Nanobody mutations at a loop and helix site on an HD domain protein

The site on this target, an HD domain-containing protein from the Terrabacteria group, poses a problem of mixed chemistry. A loop containing arginines, glycines and a valine lies beside helices that carry a tyrosine and several acidic residues. A binder has to accommodate both signs of charge and compete with water for a largely polar surface.

Target sequence: MKIPLLEFPLTGRTFDAFKLAREAHRGQVDRAGDPYILHPVYVANLAYRLTKDQADWENYVCAALLHDTVEDTKITLEDLEKSFPKEVTEAVRLLTHSPGKSYLDYVRSIRKSGNSVALMVKFCDLIHNSNLSRLPKVTAGDRKRVEKYKKAKAILAGEM

Starting nanobody (VHH) sequence: QVQLVESGGGLVQAGGSLKVSCAASGRTISTYSMAWFRQAPGKEREFVSGISWSDNIHYADSVKGRFTISRDNTKNTVSLQMDSLKPEDTAVYYCAAIRNRRVVQRLPGAYDYWGQGTQVTVSS

Structure prediction before any mutation:
């Protein structure tokens, strides 16, 4: 059983975000069969590495840890607003994909928002999701998803 | 609201095969993650197999290689083909559903909708 390795400091906020994400994703598995919590942790570790010299690095780490909780668990934005600042909860809102919006339109809306936390977290998210080497067996469906993720990265990078 | 009805259970000899099916009504399952759980007498309900609405598939280690889950959105069904059956597979098999999950969920408490179950009995 794989265990998440946290590469960012545990503050009150980052600890609370990690605990909530771990509990919310409990029992979920990714396409590789690993505990799903490993994905938000990977995204948070990368976001920390890219933002650690910024005063607001905690917002990036917390948003990364929480970025799939509204989309993939019973956690609501209202639940998050009780425990986290607006900078985190607004980023999570932007990162939550509505079922009626195409994936690329959802990515375009993040780019247009100008929200630096959401942009950074989505970029890190796409890096992890594009990594085929973490899959034990790569299918045609996996390759098709990576092509979609390449388009999404290009959309985000057009602002960079 | 989705309603789930399992069928296809029965008595089978060890080494045999059986297919159980879960028919859904009220809503299409195309946006649902579906799973099979089972419960033997005196034991806790345990995860058998799941298929997310984005077609991620997982199996419990005890059934991997022997069981196959599939989904037919046009018939609004989820099926579990069970091959190389063992007496340890004897249980009531339950179909479960939860809306809008891209990932497979192994915990029974996370599922909102349940069928009433179908008995599978594997004799020696």
């Amino acid at each position: 059983m794989k265990i998440p390795l946290l590469e960012f400091p545990l503050t009150g906020r980052t600890f609370d975000a990690f605990k909530l994400a771990r509990e919310a994703h409990r029992g979920q598995v990714d396409r590789a069969g690993d505990p799903y919590i490993l994905h938000p942790v990977y995204v948070a570790n990368l976001a920390y590495r890219l933002t650690k010299d910024q005063a607001d690095w905690e917002n990036y780490v917390c948003a990364a840890l929480l970025h799939d909780t509204v989309e993939d668990t019973k956690i609501t934005l209202e639940d998050l607003e009780k425990s986290f600042p607006k900078e985190v909860t607004e980023a999570v809102r932007l990162l939550t994909h509505s079922p009626g919006k195409s994936y690329l339109d959802y990515v375009r809306s993040i780019r247009k928002s100008g929200n630096s936390v959401a942009l950074m977290v989505k970029f890190c998210d796409l890096i992890h999701n594009s990594n085929l080497s973490r899959l034990p067996k790569v299918t045609a469906g996996d390759r098709k998803r990576v092509e979609k993720y390449k388009k999404a990265k290009a959309i985000l990078a057009g602002e960079m | 609201q989705v309603q789930l009805v399992e069928s296809g259970g029965g008595l089978v000899q060890a080494g045999g095969s059986l297919k159980v099916s879960c028919a859904a009504s009220g809503r299409t399952i195309s946006t649902y993650s579906m799973a099979w759980f089972r419960q033997a007498p005196g034991k806790e309900r345990e995860f058998v197999s799941g298929i997310s609405w984005s077609d991620n598939i997982h199996y419990a280690d005890s059934v991997k290689g022997r069981f196959t889950i599939s989904r037919d959105n046009t018939k609004n069904t989820v099926s579990l083909q069970m091959d190389s059956l063992k007496p340890e597979d004897t249980a009531v098999y339950y179909c479960a559903a939860i809306r809008n999950r891209r990932v497979v969920q192994r915990l029974p408490g996370a599922y909102d909708y349940w069928g009433q179950g179908t008995q599978v009995t594997v004799s020696s």

All structures and binding outcomes here are computed predictions, with no experiments behind them. Residues are numbered sequentially along each chain, not by an antibody scheme. The starting binder meets the target mainly through CDR3, with further contacts from CDR2. Each step mutates the incumbent, the best design so far, and is compared with it.

Step 1. V103->I + V104->A changes CDR3, where V103 rests against target Q28 and Y36, and V104 touches target V29 and shares a backbone hydrogen bond with it. According to the prediction, the variant binds far worse than the incumbent, and it is dropped. It cannot be placed reliably on the target, so its contacts are unknown. Added branched bulk at 103, lost packing at 104, or both may be responsible.

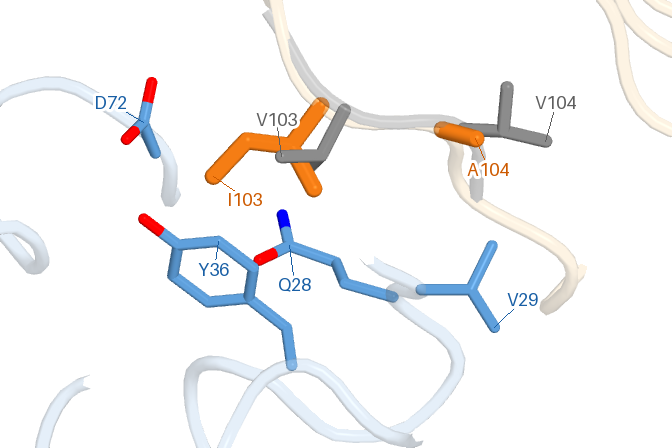
V103->I + V104->A near target Q28, V29, Y36 and D72, with old side chains in gray, new ones in orange and target residues in blue. Only one of the repeated predictions is pictured each time, with dashes for its possible hydrogen bonds; some don't hold up in repeat predictions, and the text doesn't count them.

Step 2. R106->F replaces a CDR3 arginine that lies against target V29 and pairs its backbone with that of target G27. All told, the variant is predicted to bind more weakly, so R106 stays. Phenylalanine keeps both interactions and also presses on G27. These contacts do not explain the loss, though a rigid ring may sit awkwardly so near the target backbone.

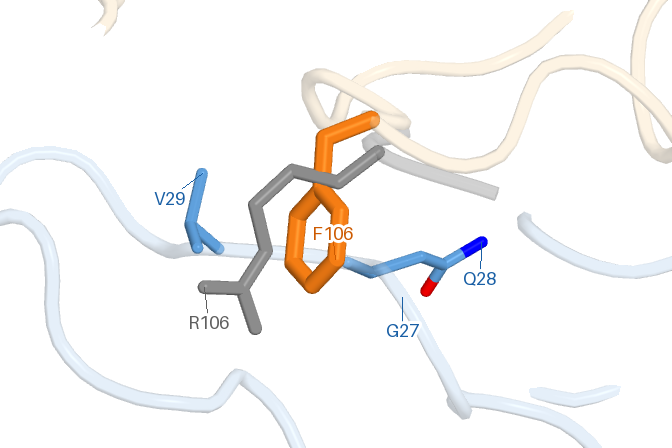
R106->F beside target G27, Q28 and V29.

Step 3. D112->E lengthens a CDR3 acid that forms a salt bridge with target K74. If the binder takes on this mutation, its engagement is expected to be roughly preserved, and the incumbent stands. E112 makes no lasting contact with the target, which suggests that the bridge contributes little, as is common for ion pairs exposed to water.

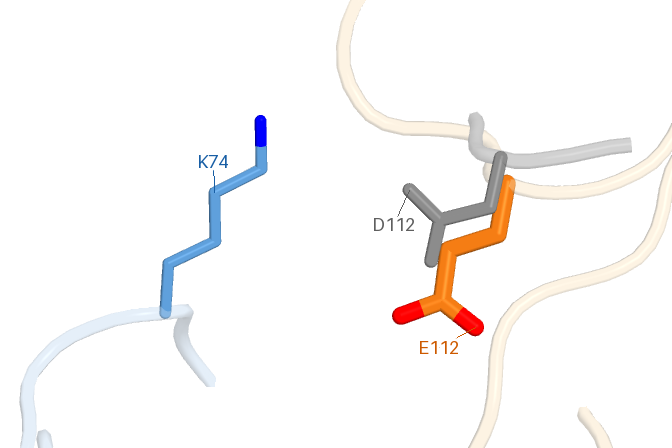
D112->E with target K74.

Step 4. V104->I + R106->I alters the residues whose backbones bond to target V29 and G27, respectively, and which both touch V29. Predicted binding is improved, and the variant becomes the incumbent. Those contacts persist and I106 also settles against G27, while binder R101 loses its hydrogen bond to the backbone of target D72. Beta-branched side chains favor an extended backbone, so an additional one may steady the pairing, but this step cannot divide the credit between the mutations.

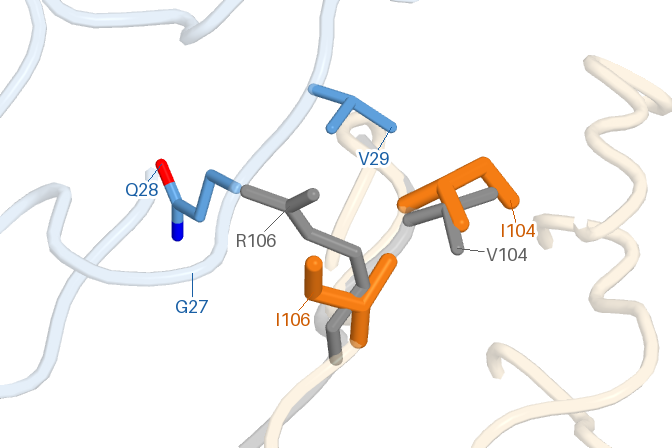
V104->I + R106->I along target G27, Q28 and V29.

Step 5. N56->D puts a negative charge on a CDR2 residue that leans on target R31. According to the prediction, the variant binds about as well as the incumbent, and it is not adopted. D56 adds a salt bridge with R31. Elsewhere, binder R101 gains a hydrogen bond to the backbone of target T73, and binder H58 loses touch with target G33. The cost of stripping water from the charges may cancel their attraction.

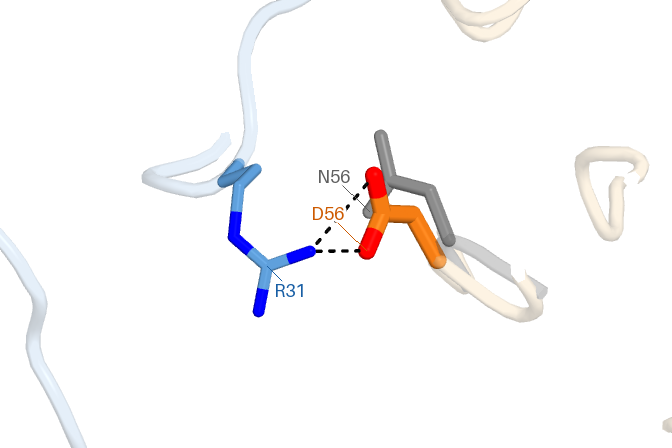
N56->D next to target R31.

Step 6. V103->H brings a polar ring to a position now nestled against target Q28, Y36 and D72. All told, the variant is predicted to bind more strongly, and it takes over as the incumbent. H103 keeps these neighbors and forms a hydrogen bond to D72, while binder H58 parts from target G33. The gain plausibly comes from giving the target acid a polar partner, which a valine side chain cannot provide.

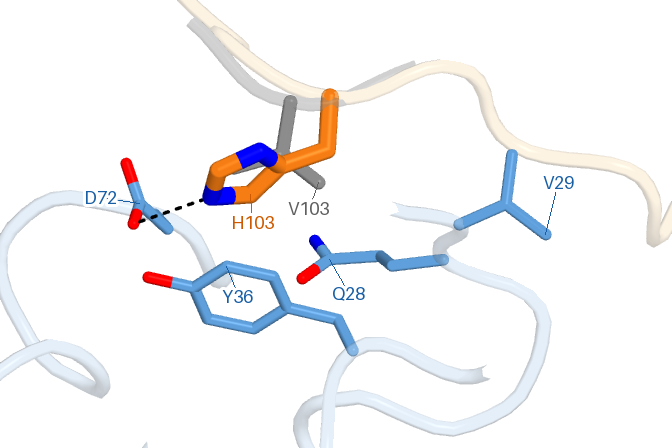
V103->H among target Q28, V29, Y36 and D72.

Step 7. I106->R restores the starting residue where isoleucine touches target G27 and bonds to its backbone. With this reversion, engagement is expected to be impaired, so I106 stays. Arginine retains the backbone bond but rests on target V29 instead of G27, and binder H103 gains a hydrogen bond to target Y36. The single change shows that the prediction prefers isoleucine here, perhaps because a compact, uncharged side chain suits the paired backbones.

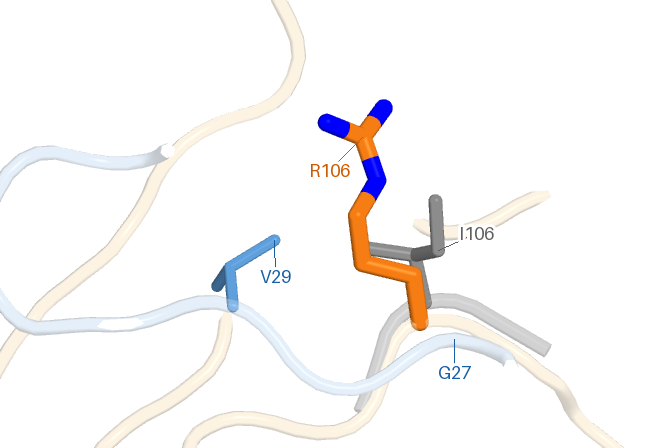
I106->R with target G27 and V29.

Step 8. H103->P + L107->K replaces the histidine that contacts target Q28, Y36 and D72, and a CDR3 leucine lying over target R26 and G27. Computed binding is severely impaired, and both mutations are discarded. No dependable bound arrangement emerges. Proline cannot supply the hydrogen bond to D72 and constrains the backbone, while lysine would bring positive charge near R26. Either could account for the result.

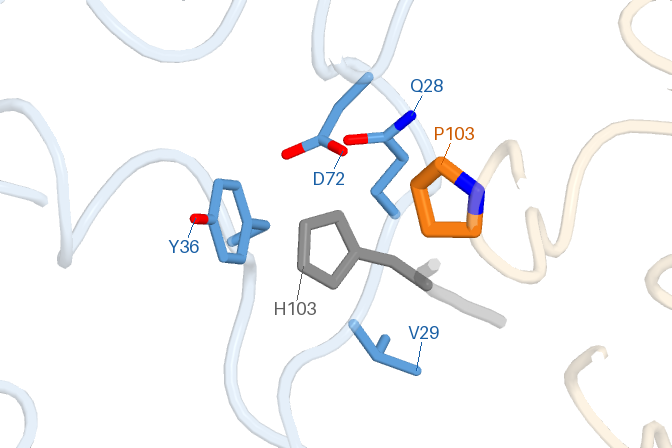
H103->P laid onto the earlier design's pose, with target Q28, V29, Y36 and D72.

Step 9. I106->H exchanges the isoleucine that sits against target G27, backbone bonded to backbone, for a polar ring. According to the prediction, the variant binds far worse than the incumbent, which remains in place. Histidine keeps the G27 interactions and also reaches target V29, so the contacts leave the large loss unexplained. Together with step 2, this suggests that rings suit the position poorly.

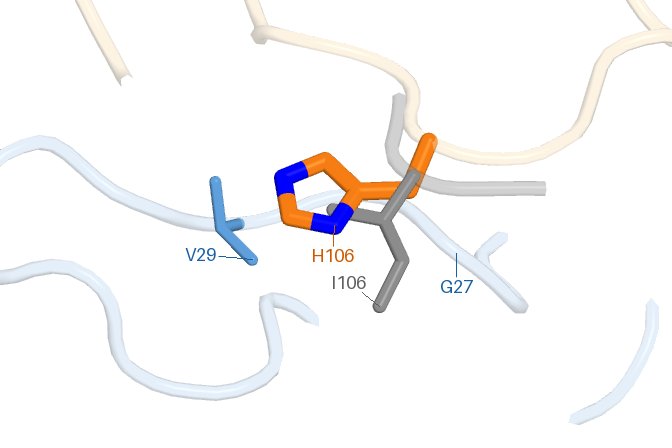
I106->H beside target G27 and V29.

Step 10. Q105->N shortens a CDR3 amide that touches target G27 and hydrogen bonds to the backbone of target R26. All told, the modelled variant binds more strongly and is carried forward. N105 preserves both interactions and also meets target Q28. The shorter side chain probably fits closer to the loop and gives up less freedom in making the same bond.

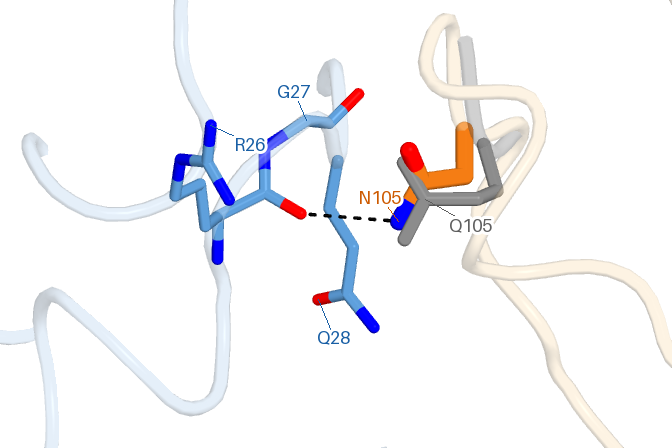
Q105->N with target R26, G27 and Q28.

Step 11. N56->W + R102->H + I104->V + I106->N spans both contacting CDRs. In the incumbent, N56 hydrogen bonds to target R31, R102 forms salt bridges with target D68 and D72, and I104 and I106 pair with target V29 and G27. If the binder takes on this set, its engagement is expected to be greatly impaired, and the set is rejected. W56 lies against target D30 and R31 without the hydrogen bond. H102 trades the salt bridges for hydrogen bonds to target E71 and D72, the backbone pairing survives, and binder R101 bonds to the D72 backbone again. Lost charge at 102 and a polar residue at 106 are plausible causes, but neither is isolated.

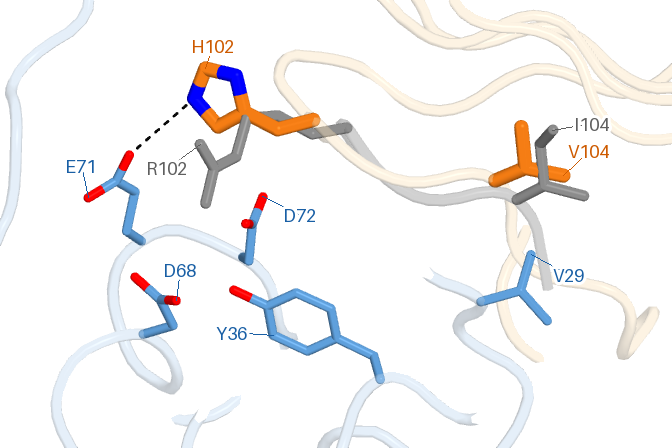
R102->H + I104->V with target V29, Y36, D68, E71 and D72.

Step 12. W53->S + N56->D + I104->V + A110->E also spans both CDRs. N56 bonds to target R31 and I104 pairs with target V29, whereas W53 in CDR2 and A110 in CDR3 have no persistent target contact. Predicted binding is improved, and the whole set enters the incumbent. D56 forms a salt bridge with R31, V104 holds the V29 contacts, E110 grazes target R26, and S53 still has no regular partner. Added negative charge near the target's arginines may help, but N56->D alone is neutral in step 5, and no single mutation can be credited.

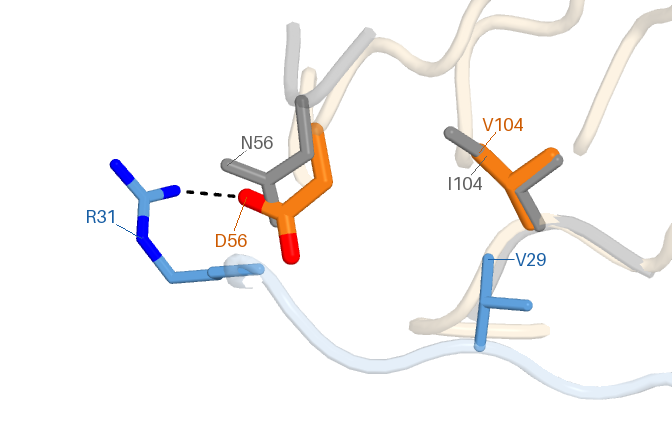
I104->V + N56->D with target V29 and R31.

Step 13. E110->Y replaces the glutamate that only brushes target R26. According to the prediction, the variant binds worse than the incumbent, so E110 stays. Tyrosine makes just marginal contact with target D72 and K74. Such faint contacts explain little, although glutamate may offer a longer-range attraction to R26 that a neutral ring lacks.

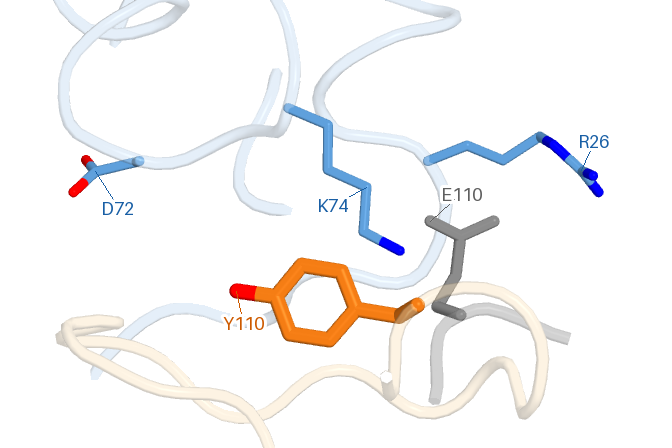
E110->Y with target R26, D72 and K74.

Step 14. D56->G removes the side chain that lies against target R31 and forms a salt bridge with it. All told, the variant is predicted to bind much as before, and D56 is retained. Glycine scarcely reaches R31, but the backbone of binder S54 picks up a hydrogen bond to that arginine. This may compensate, or the bridge may simply be worth little, as step 5 suggests.

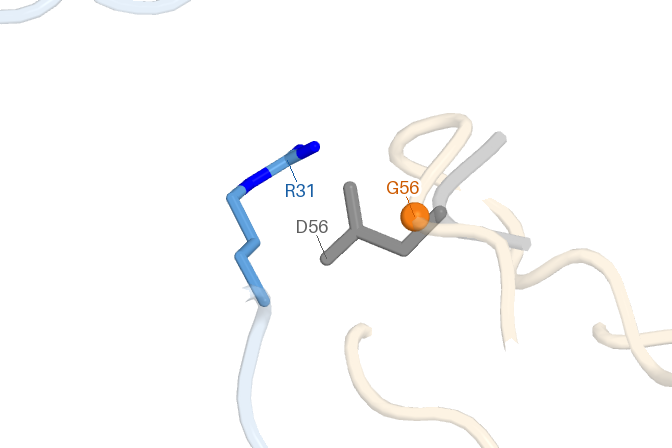
D56->G near target R31.

Step 15. V104->S puts a small polar residue where valine rests on target V29 and bonds to its backbone. Modelled binding is impaired, and V104 stays. Serine keeps the backbone hydrogen bond but loses the packing, which suggests that this position also needs nonpolar bulk against the target valine.

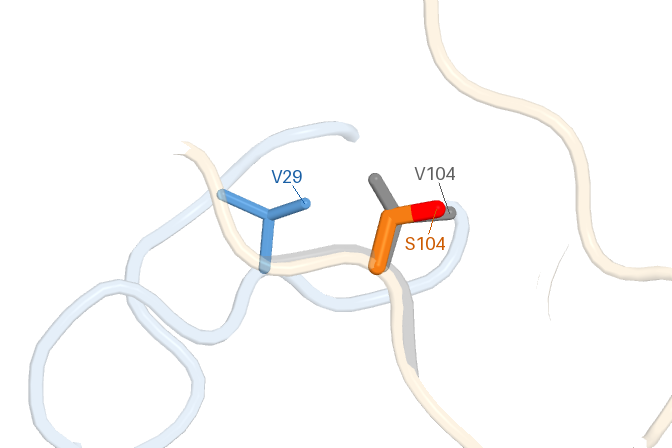
V104->S opposite target V29.

Step 16. L107->F enlarges the hydrophobic residue covering target R26 and G27. According to the prediction, the variant binds about the same as the incumbent, which keeps L107. Phenylalanine covers the same residues, so leucine probably already supplies the useful nonpolar surface.

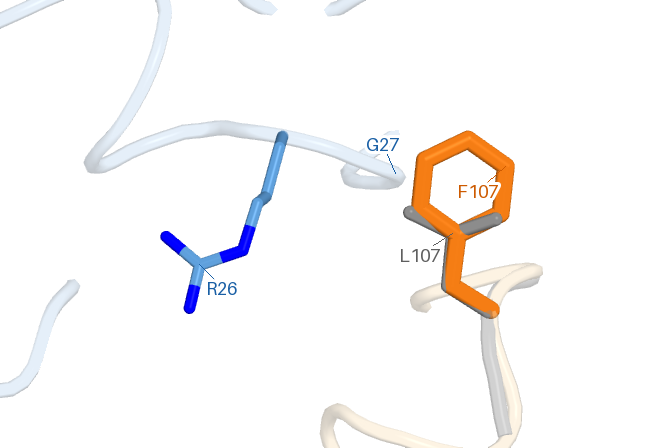
L107->F over target R26 and G27.

The best design overall is the incumbent from step 12, which differs from the start by W53->S + N56->D + V103->H + Q105->N + R106->I + A110->E. It is predicted to bind far better than the starting nanobody, and its interface is modelled with confidence.

Final sequence: QVQLVESGGGLVQAGGSLKVSCAASGRTISTYSMAWFRQAPGKEREFVSGISSSDDIHYADSVKGRFTISRDNTKNTVSLQMDSLKPEDTAVYYCAAIRNRRHVNILPGEYDYWGQGTQVTVSS

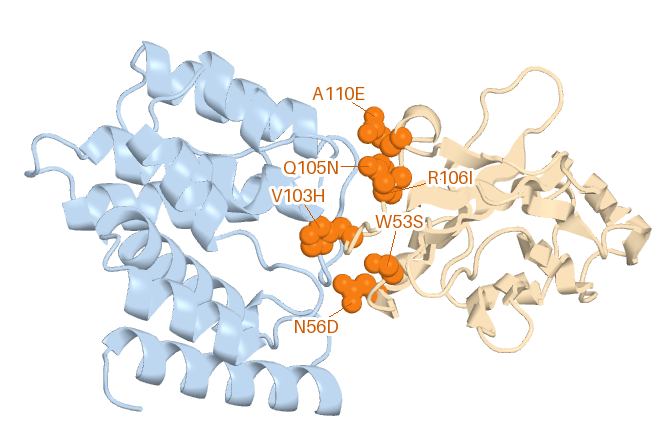
The whole final complex, with the target in pale blue, the binder in pale orange and side chains that differ from the start as orange spheres.

The predictions favor a binder whose CDR3 residues 102 to 107 carry the interface, with the backbones of 104 and 106 bonded to target V29 and G27. Along this target loop they prefer valine or isoleucine at 104, the short amide of asparagine at 105, isoleucine at 106, and leucine or phenylalanine at 107. Toward the target's acids they favor histidine at 103, bonded to D72. The best design also keeps R102 against target D68, E71 and D72, though that arginine is never tested alone.

At the binder's periphery, glutamate is preferred to tyrosine at 110, while salt bridges from 56 and 112 appear dispensable. The predictions argue against rings or arginine at 106 and against serine at 104. Isoleucine or proline at 103, alanine at 104, lysine at 107, tryptophan at 56, histidine at 102 and asparagine at 106 also call for caution, although each is seen only alongside other mutations.